# Shaping a nanobody against an acyl carrier protein

The target is an acyl carrier protein from Pseudonocardiaceae, possibly a single domain of it. The site of interest spans helices and loops, where acidic side chains mix with leucines and a tyrosine.

Target sequence: MTQGVTGTPSALQDKIREIVAEELELDQDELSDTGHFVDDYDADSLSLITVIARIEKELGVAVPRDQLTEMATLEQVFAVVGQYATGESRGA

Starting nanobody: QVQLVESGGGLVQAGGSLRLSCAASGSTFGINMMGWYRQAPGKQREVVATSRLRRKPRYADSVKGRFTISRDNDKNTVDLQMNNLKPEDTADYYCRAGQRLPDGGIEYYWGQGTQVTVSS

The predicted pose of the binder on its target:
């Protein structure tokens, strides 16, 4: 259950780093928050779609697939996840 | 638990070659990454090369074309063939493994290291 206002809490960020490292078969020490998934780590579309699916299933944050182009780095993933974890229920 | 044992380090002249080997033992199911790191005196530990099950290996820019990582999945070993060695390659070399756990997540392990010294 996430409660972030800006960005993603550090515990949730650590879990996202684990998911990304697993799907890209990386040591977490290789994975920087600013590294580009495709250019620096040889990620493909299926891996990134799988990351989104795992974030929803394991962390409870539903990120639409059309946000994929906005999530090329961990920093960007943290920003997008923070938006969908906190912005869904703003009242009418 | 996973235990990593490195071998193959030593003293070599510049331009020479060495082959490092690392064997993983213990509860080795789920190891999906094995790689080599190095640490020169007074410097931070840095990645040298990593071998991944489903993706091409990765190399530090400073070693591309000179070093080759290879992995034997049946034996859970990873080797680093180091050619055209330079004095700048002098460091302690460490094996590292990442193991996917049954409950999710990855546990990481280090070997004790093997010393490589490249004389000028």
């Amino acid at each position: 259950m996430t409660q972030g206002v800006t960005g993603t809490p550090s515990a949730l960020q650590d879990k996202i780093r684990e998911i990304v490292a697993e799907e890209l078969e990386l040591d977490q020490d290789e994975l920087s928050d600013t590294g580009h998934f495709v250019d620096d780590y040889d990620a493909d579309s299926l891996s990134l779609i799988t990351v989104i699916a795992r974030i929803e299933k394991e962390l409870g944050v539903a990120v639409p697939r059309d946000q994929l182009t906005e999530m090329a780095t961990l920093e960007q993933v943290f920003a997008v996840v923070g938006q969908y974890a906190t912005g869904e229920s703003r009242g009418a | 638990q996973v235990q990593l044992v490195e071998s193959g380090g030593g003293l070599v002249q510049a331009g020479g070659s060495l082959r490092l080997s690392c064997a993983a033992s213990g509860s080795t199911f789920g190891i999906n990454m094995m790689g080599w790191y190095r640490q020169a005196p007074g410097k931070q530990r840095e990645v040298v090369a990593t071998s991944r099950l489903r993706r091409k290996p990765r190399y530090a820019d400073s070693v591309k074309g000179r070093f080759t990582i290879s992995r034997d999945n049946d034996k859970n070993t990873v080797d680093l063939q180091m050619n055209n060695l330079k004095p700048e390659d002098t460091a302690d070399y460490y094996c590292r493994a990442g193991q996917r756990l049954p409950d999710g997540g990855i546990e990481y392990y280090w070997g004790q290291g093997t010393q490589v010294t490249v004389s000028s």

Every gain, loss or lack of change described here is estimated by computation rather than measured, as is every structure. Numbering is sequential along each chain and follows no antibody scheme. Each design is compared with the reference, the best one so far. Initially that is the starting nanobody, which has no reliable pose and hence no assignable contacts.

## R52→L and G104→D

Problem: What happens if CDR2 loses a positive charge and CDR3 gains a negative one?

Solution: Predicted affinity decreases. The pose stays uncertain, though a more negative binder may suit this acidic target poorly.

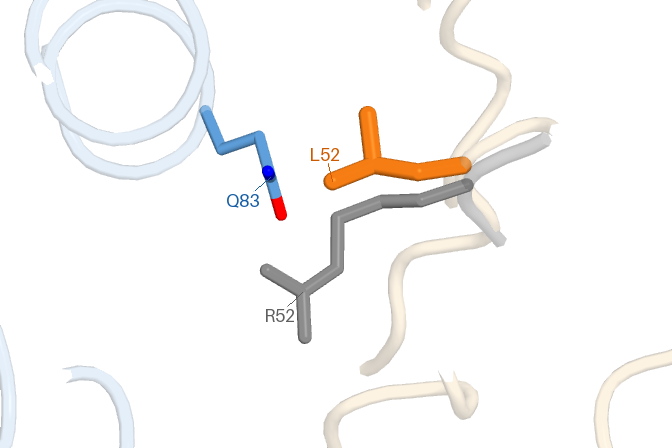
R52→L with target Q83, the old binder overlaid on the new pose (old side chain gray, new orange, target blue). Dashes in these pictures mark polar contacts in a single prediction; the text follows the consensus of the predictions, so the two can differ.

## R55→G and Y108→H

Problem: Does glycine in CDR2 help when paired with histidine in CDR3?

Solution: No, predicted affinity decreases. Without a dependable pose, contacts cannot say why.

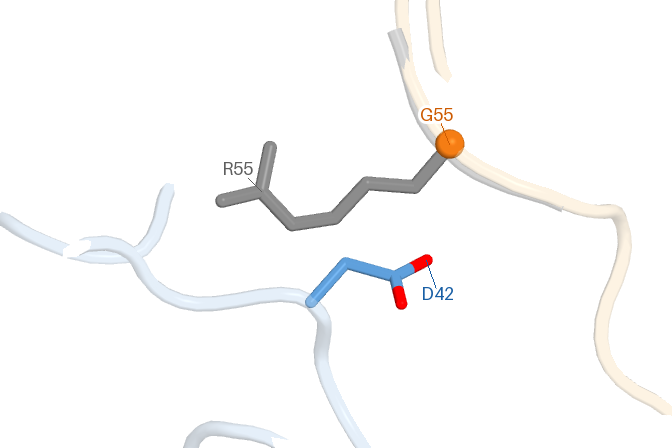
R55→G with target D42, the old binder overlaid on the new pose.

## R96→H

Problem: What if a CDR3 arginine becomes a shorter, mostly neutral histidine?

Solution: Predicted affinity barely moves, so the reference stays. The binder's placement remains unresolved.

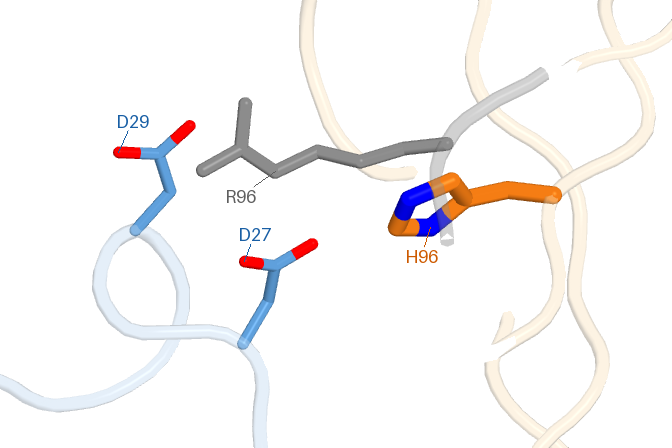
R96→H with target D27 and D29.

## R52→H and R55→V

Problem: How does CDR2 fare with histidine and valine replacing two arginines?

Solution: The pair decreases predicted affinity. No clear pose emerges, and lost positive charge is only a possible cause.

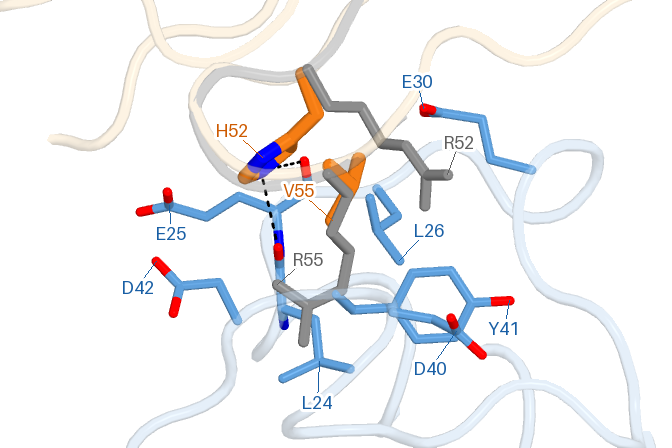
R52→H and R55→V with target E25 and D42, the old binder overlaid on the new pose.

## R58→Y

Problem: What follows when another CDR2 arginine becomes aromatic?

Solution: Predicted affinity decreases. There are still no trustworthy contacts, but the charge may be useful here.

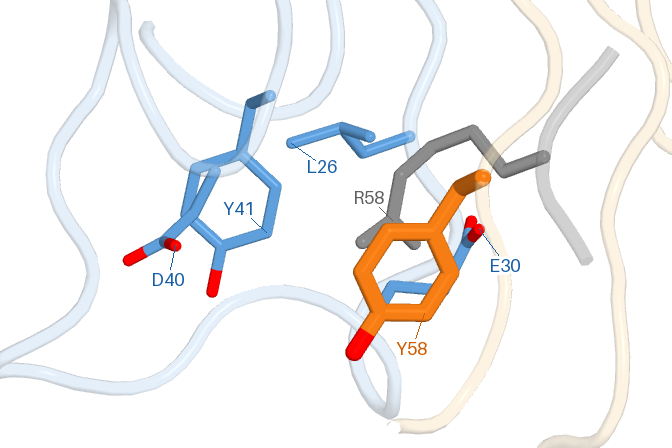
R58→Y with target L26, E30, D40 and Y41.

## R54→K and R55→Y

Problem: What if adjacent CDR2 arginines become lysine and tyrosine?

Solution: Predicted affinity increases greatly, and this design becomes the reference. In the now defined pose, K54 rests against target E25 and hydrogen-bonds to it through its own backbone. Y55 packs against target L24, E25 and D42 and hydrogen-bonds to the E23 backbone. The ring may seat the loop, though this design cannot separate the swaps.

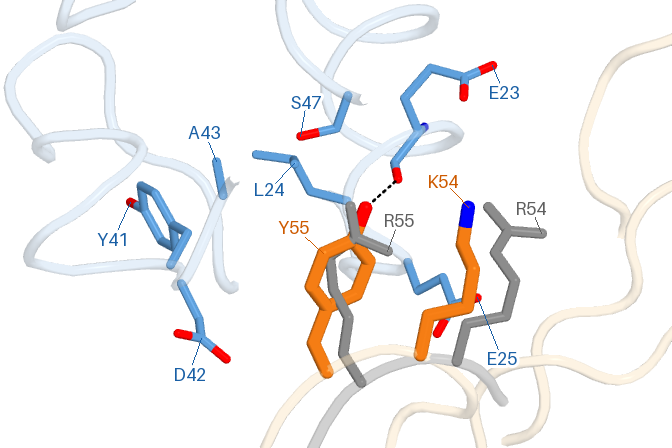
R54→K and R55→Y with target E23, L24, E25 and D42.

## M33→P and D103→S

Problem: M33 in CDR1 only grazes target E25 and D27, while D103 in CDR3 has no lasting contact. What do proline and serine bring?

Solution: Predicted affinity increases, and both swaps are kept. P33 lies against target E25, while S103 finds no steady partner. Binder N32 gains a hydrogen bond to target E25, although K56 loses its contacts with target D42 and R100 its salt bridge to target E23. Proline may stiffen CDR1, or removing aspartate may ease repulsion.

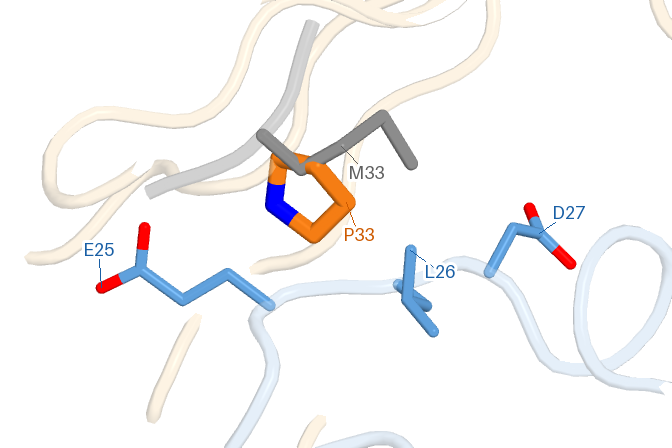
M33→P with target E25, L26 and D27.

## K54→R

Problem: The backbone of K54 in CDR2 hydrogen-bonds to target E25. Does restoring arginine matter?

Solution: Predicted affinity is about the same, so lysine stays. R54 keeps the bond and packs against target E25, while binder N32 stops packing there, perhaps an even trade. This points to Y55 as the likelier source of the earlier large gain.

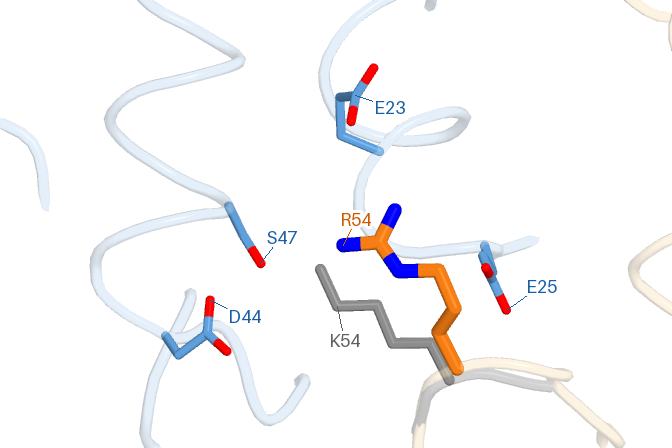
K54→R with target E23, E25, D44 and S47.

## N32→R

Problem: N32 in CDR1 touches target E25 and hydrogen-bonds to it. How does arginine compare?

Solution: It increases predicted affinity and joins the reference. R32 keeps only the packing, but binder R100 regains its salt bridge to target E23, and R58 meets target L26. Binder T50 lets go of target E30, and R100 of the target E22 backbone. Given this mixed exchange, added positive charge near an acidic patch is a plausible reason.

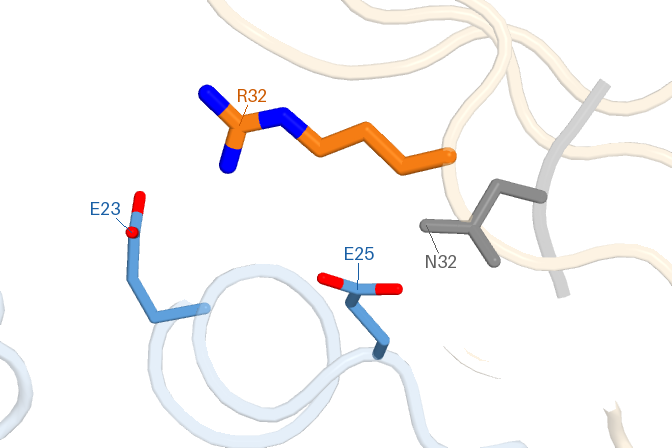
N32→R with target E23 and E25.

## R96→L

Problem: R96 in CDR3 lies against target D27 and forms a salt bridge with it. What does leucine do here?

Solution: Predicted affinity decreases sharply, and the pose becomes unreliable. Leucine cannot pair with aspartate, so an anchor is probably lost. Histidine may have been harmless earlier because there was no settled interface to disrupt.

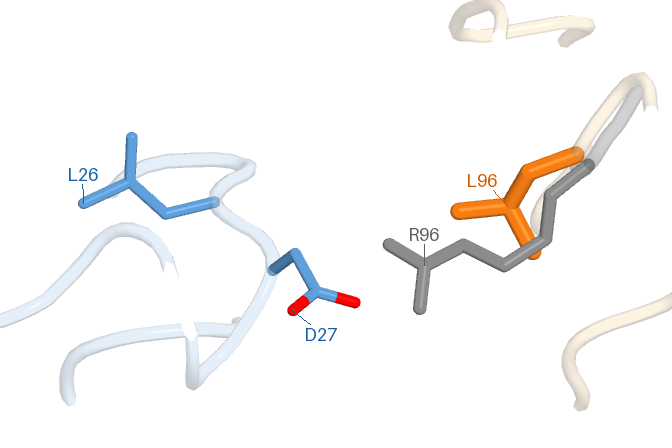
R96→L with target L26 and D27, the variant overlaid on the earlier pose.

## Y55→R

Problem: Y55 in CDR2 covers target L24, E25 and D42, and hydrogen-bonds to target S47 and the E23 backbone. What if arginine returns?

Solution: The result is a large decrease in predicted affinity. Yet R55 forms salt bridges with target E25 and D44, packs against L24 and D42, and hydrogen-bonds to S47 and the D42 backbone. These contacts do not explain the loss, but a flat ring may fit better than a long, flexible chain.

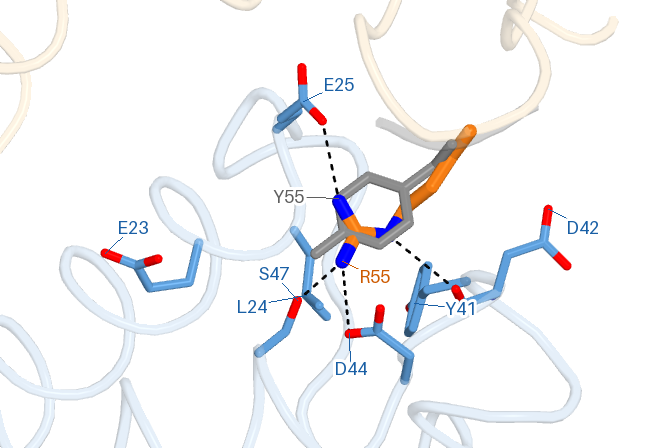
Y55→R with target L24, E25, D42, D44 and S47.

## Y55→F

Problem: The same tyrosine offers both packing and hydrogen bonds. What happens without its hydroxyl?

Solution: Predicted affinity holds roughly steady, and the reference keeps tyrosine. F55 still covers target L24, E25 and D42 but makes neither hydrogen bond, suggesting that those bonds add little.

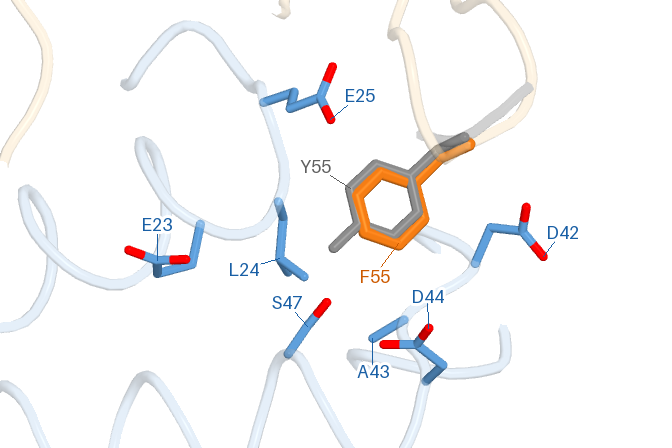
Y55→F with target E23, L24, E25, D42 and S47.

## K54→R alongside R32

Problem: K54 still holds target E25 through a backbone hydrogen bond. How does arginine fare now that the binder carries R32?

Solution: This time predicted affinity increases, and the swap is carried forward. R54 retains the backbone bond and adds a salt bridge to target D44 and a hydrogen bond to target S47. Its branched tip probably reaches partners that lysine misses, a benefit that seems to depend on the surrounding binder residues.

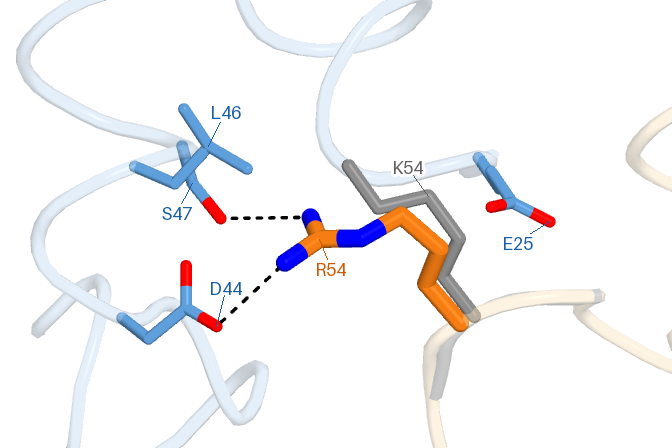
K54→R with target E25, D44, L46 and S47.

## R32→Y and R100→K

Problem: R32 in CDR1 and R100 in CDR3 both form salt bridges with target E23. R32 also touches target E25, while R100 sits near the target's own positively charged R54. What do tyrosine and lysine change?

Solution: Together they decrease predicted affinity. Y32 touches target E25 and hydrogen-bonds to the E22 backbone, while K100 has no stable contact. Losing the salt bridges is the likely cost, though neither swap can be blamed alone.

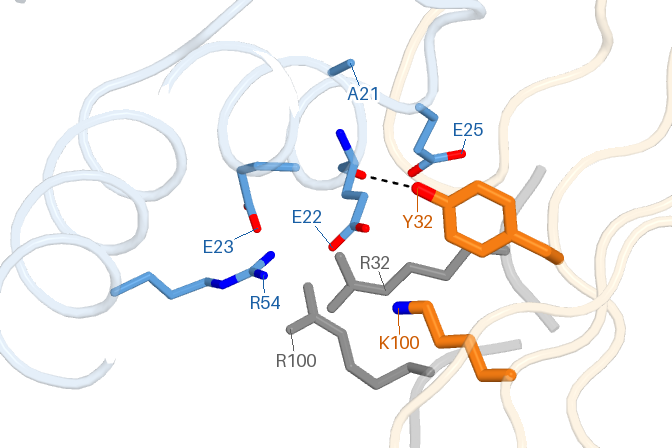
R32→Y and R100→K with target E22, E23, E25 and R54.

## R52→H

Problem: R52 in CDR2 forms a salt bridge with target D42, hydrogen-bonds to the backbones of target L24 and Y41, and lies along E25 and L26. Can histidine stand in?

Solution: Predicted affinity decreases steeply, and no credible pose remains. Histidine is probably too short and too weakly charged to hold this network together.

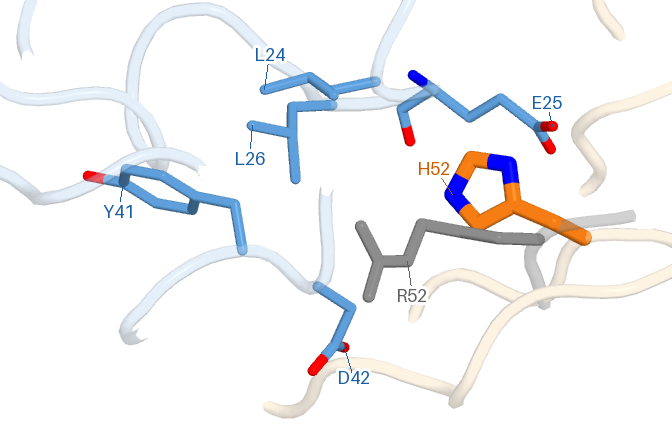
R52→H with target L24, E25, L26, Y41 and D42, the variant overlaid on the earlier pose.

## P33→M and Y55→G

Problem: P33 touches target E25, and Y55 spans target L24, E25 and D42. What if methionine returns to CDR1 while CDR2 takes glycine?

Solution: Predicted affinity is essentially unchanged, and the reference stands. G55 merely brushes target D42, while M33 packs against target E25 and adds a backbone hydrogen bond to it. Binder R32 gains a salt bridge to target E25 and a hydrogen bond to the E23 backbone. Binder R54 trades target S47 for packing against L46, and R52 leaves target L26. The new contacts may offset the missing ring, but glycine is not tested alone.

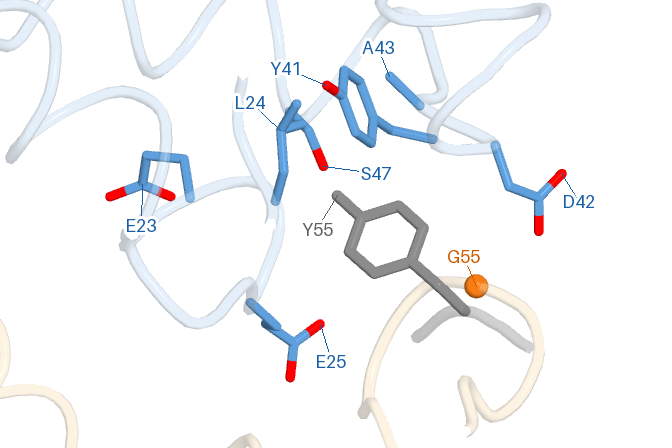
Y55→G with target L24, E25 and D42.

## Y55→M

Problem: Can methionine take over the packing of Y55 against target L24, E25 and D42?

Solution: Predicted affinity decreases greatly. M55 touches the same residues without the hydrogen bonds, much as phenylalanine does. Binder K56 gains a backbone hydrogen bond to target D42, but R52 loses its salt bridge there. A flexible chain may unsettle the loop in a way that a ring does not.

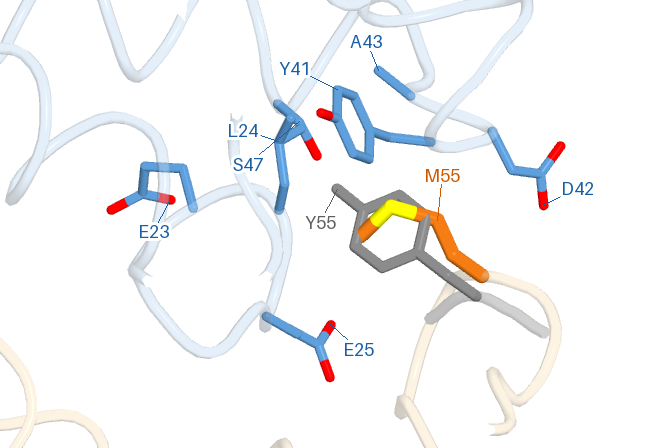
Y55→M with target L24, E25, Y41 and D42.

## The best design and what the target wants

The best design carries N32→R, M33→P, R55→Y and D103→S, with position 54 back at arginine. Its interface is confidently modelled, and its predicted affinity is far above that of the start.

Final sequence: QVQLVESGGGLVQAGGSLRLSCAASGSTFGIRPMGWYRQAPGKQREVVATSRLRYKPRYADSVKGRFTISRDNDKNTVDLQMNNLKPEDTADYYCRAGQRLPSGGIEYYWGQGTQVTVSS

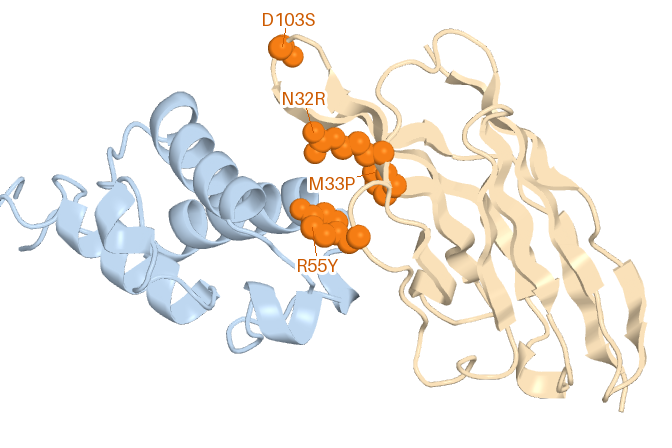
The final complex, with the target pale blue, the binder pale orange and side chains that differ from the start as orange spheres.

The predictions favor arginines placed to meet particular acids. CDR2 carries most of the interface, with R52 pairing with target D42, R54 with target D44 and R58 with target E30. From the other loops, R96 meets target D27, while R32 and R100 share target E23. Framework Y37 and V47 add contacts to target D27 and E30 respectively, though neither position is varied.

Position 55 favors an aromatic ring over target L24, E25 and D42, with the hydroxyl optional. Glycine matches it only in a design that also has M33. Proline at 33 fits against target E25, though its separate contribution is unknown.

The predictions argue against histidine at 52, leucine at 96, tyrosine at 58 and giving up the salt bridges to target E23. They also disfavor methionine or arginine at 55, so even on this acidic surface, positive charge is not expected to help everywhere.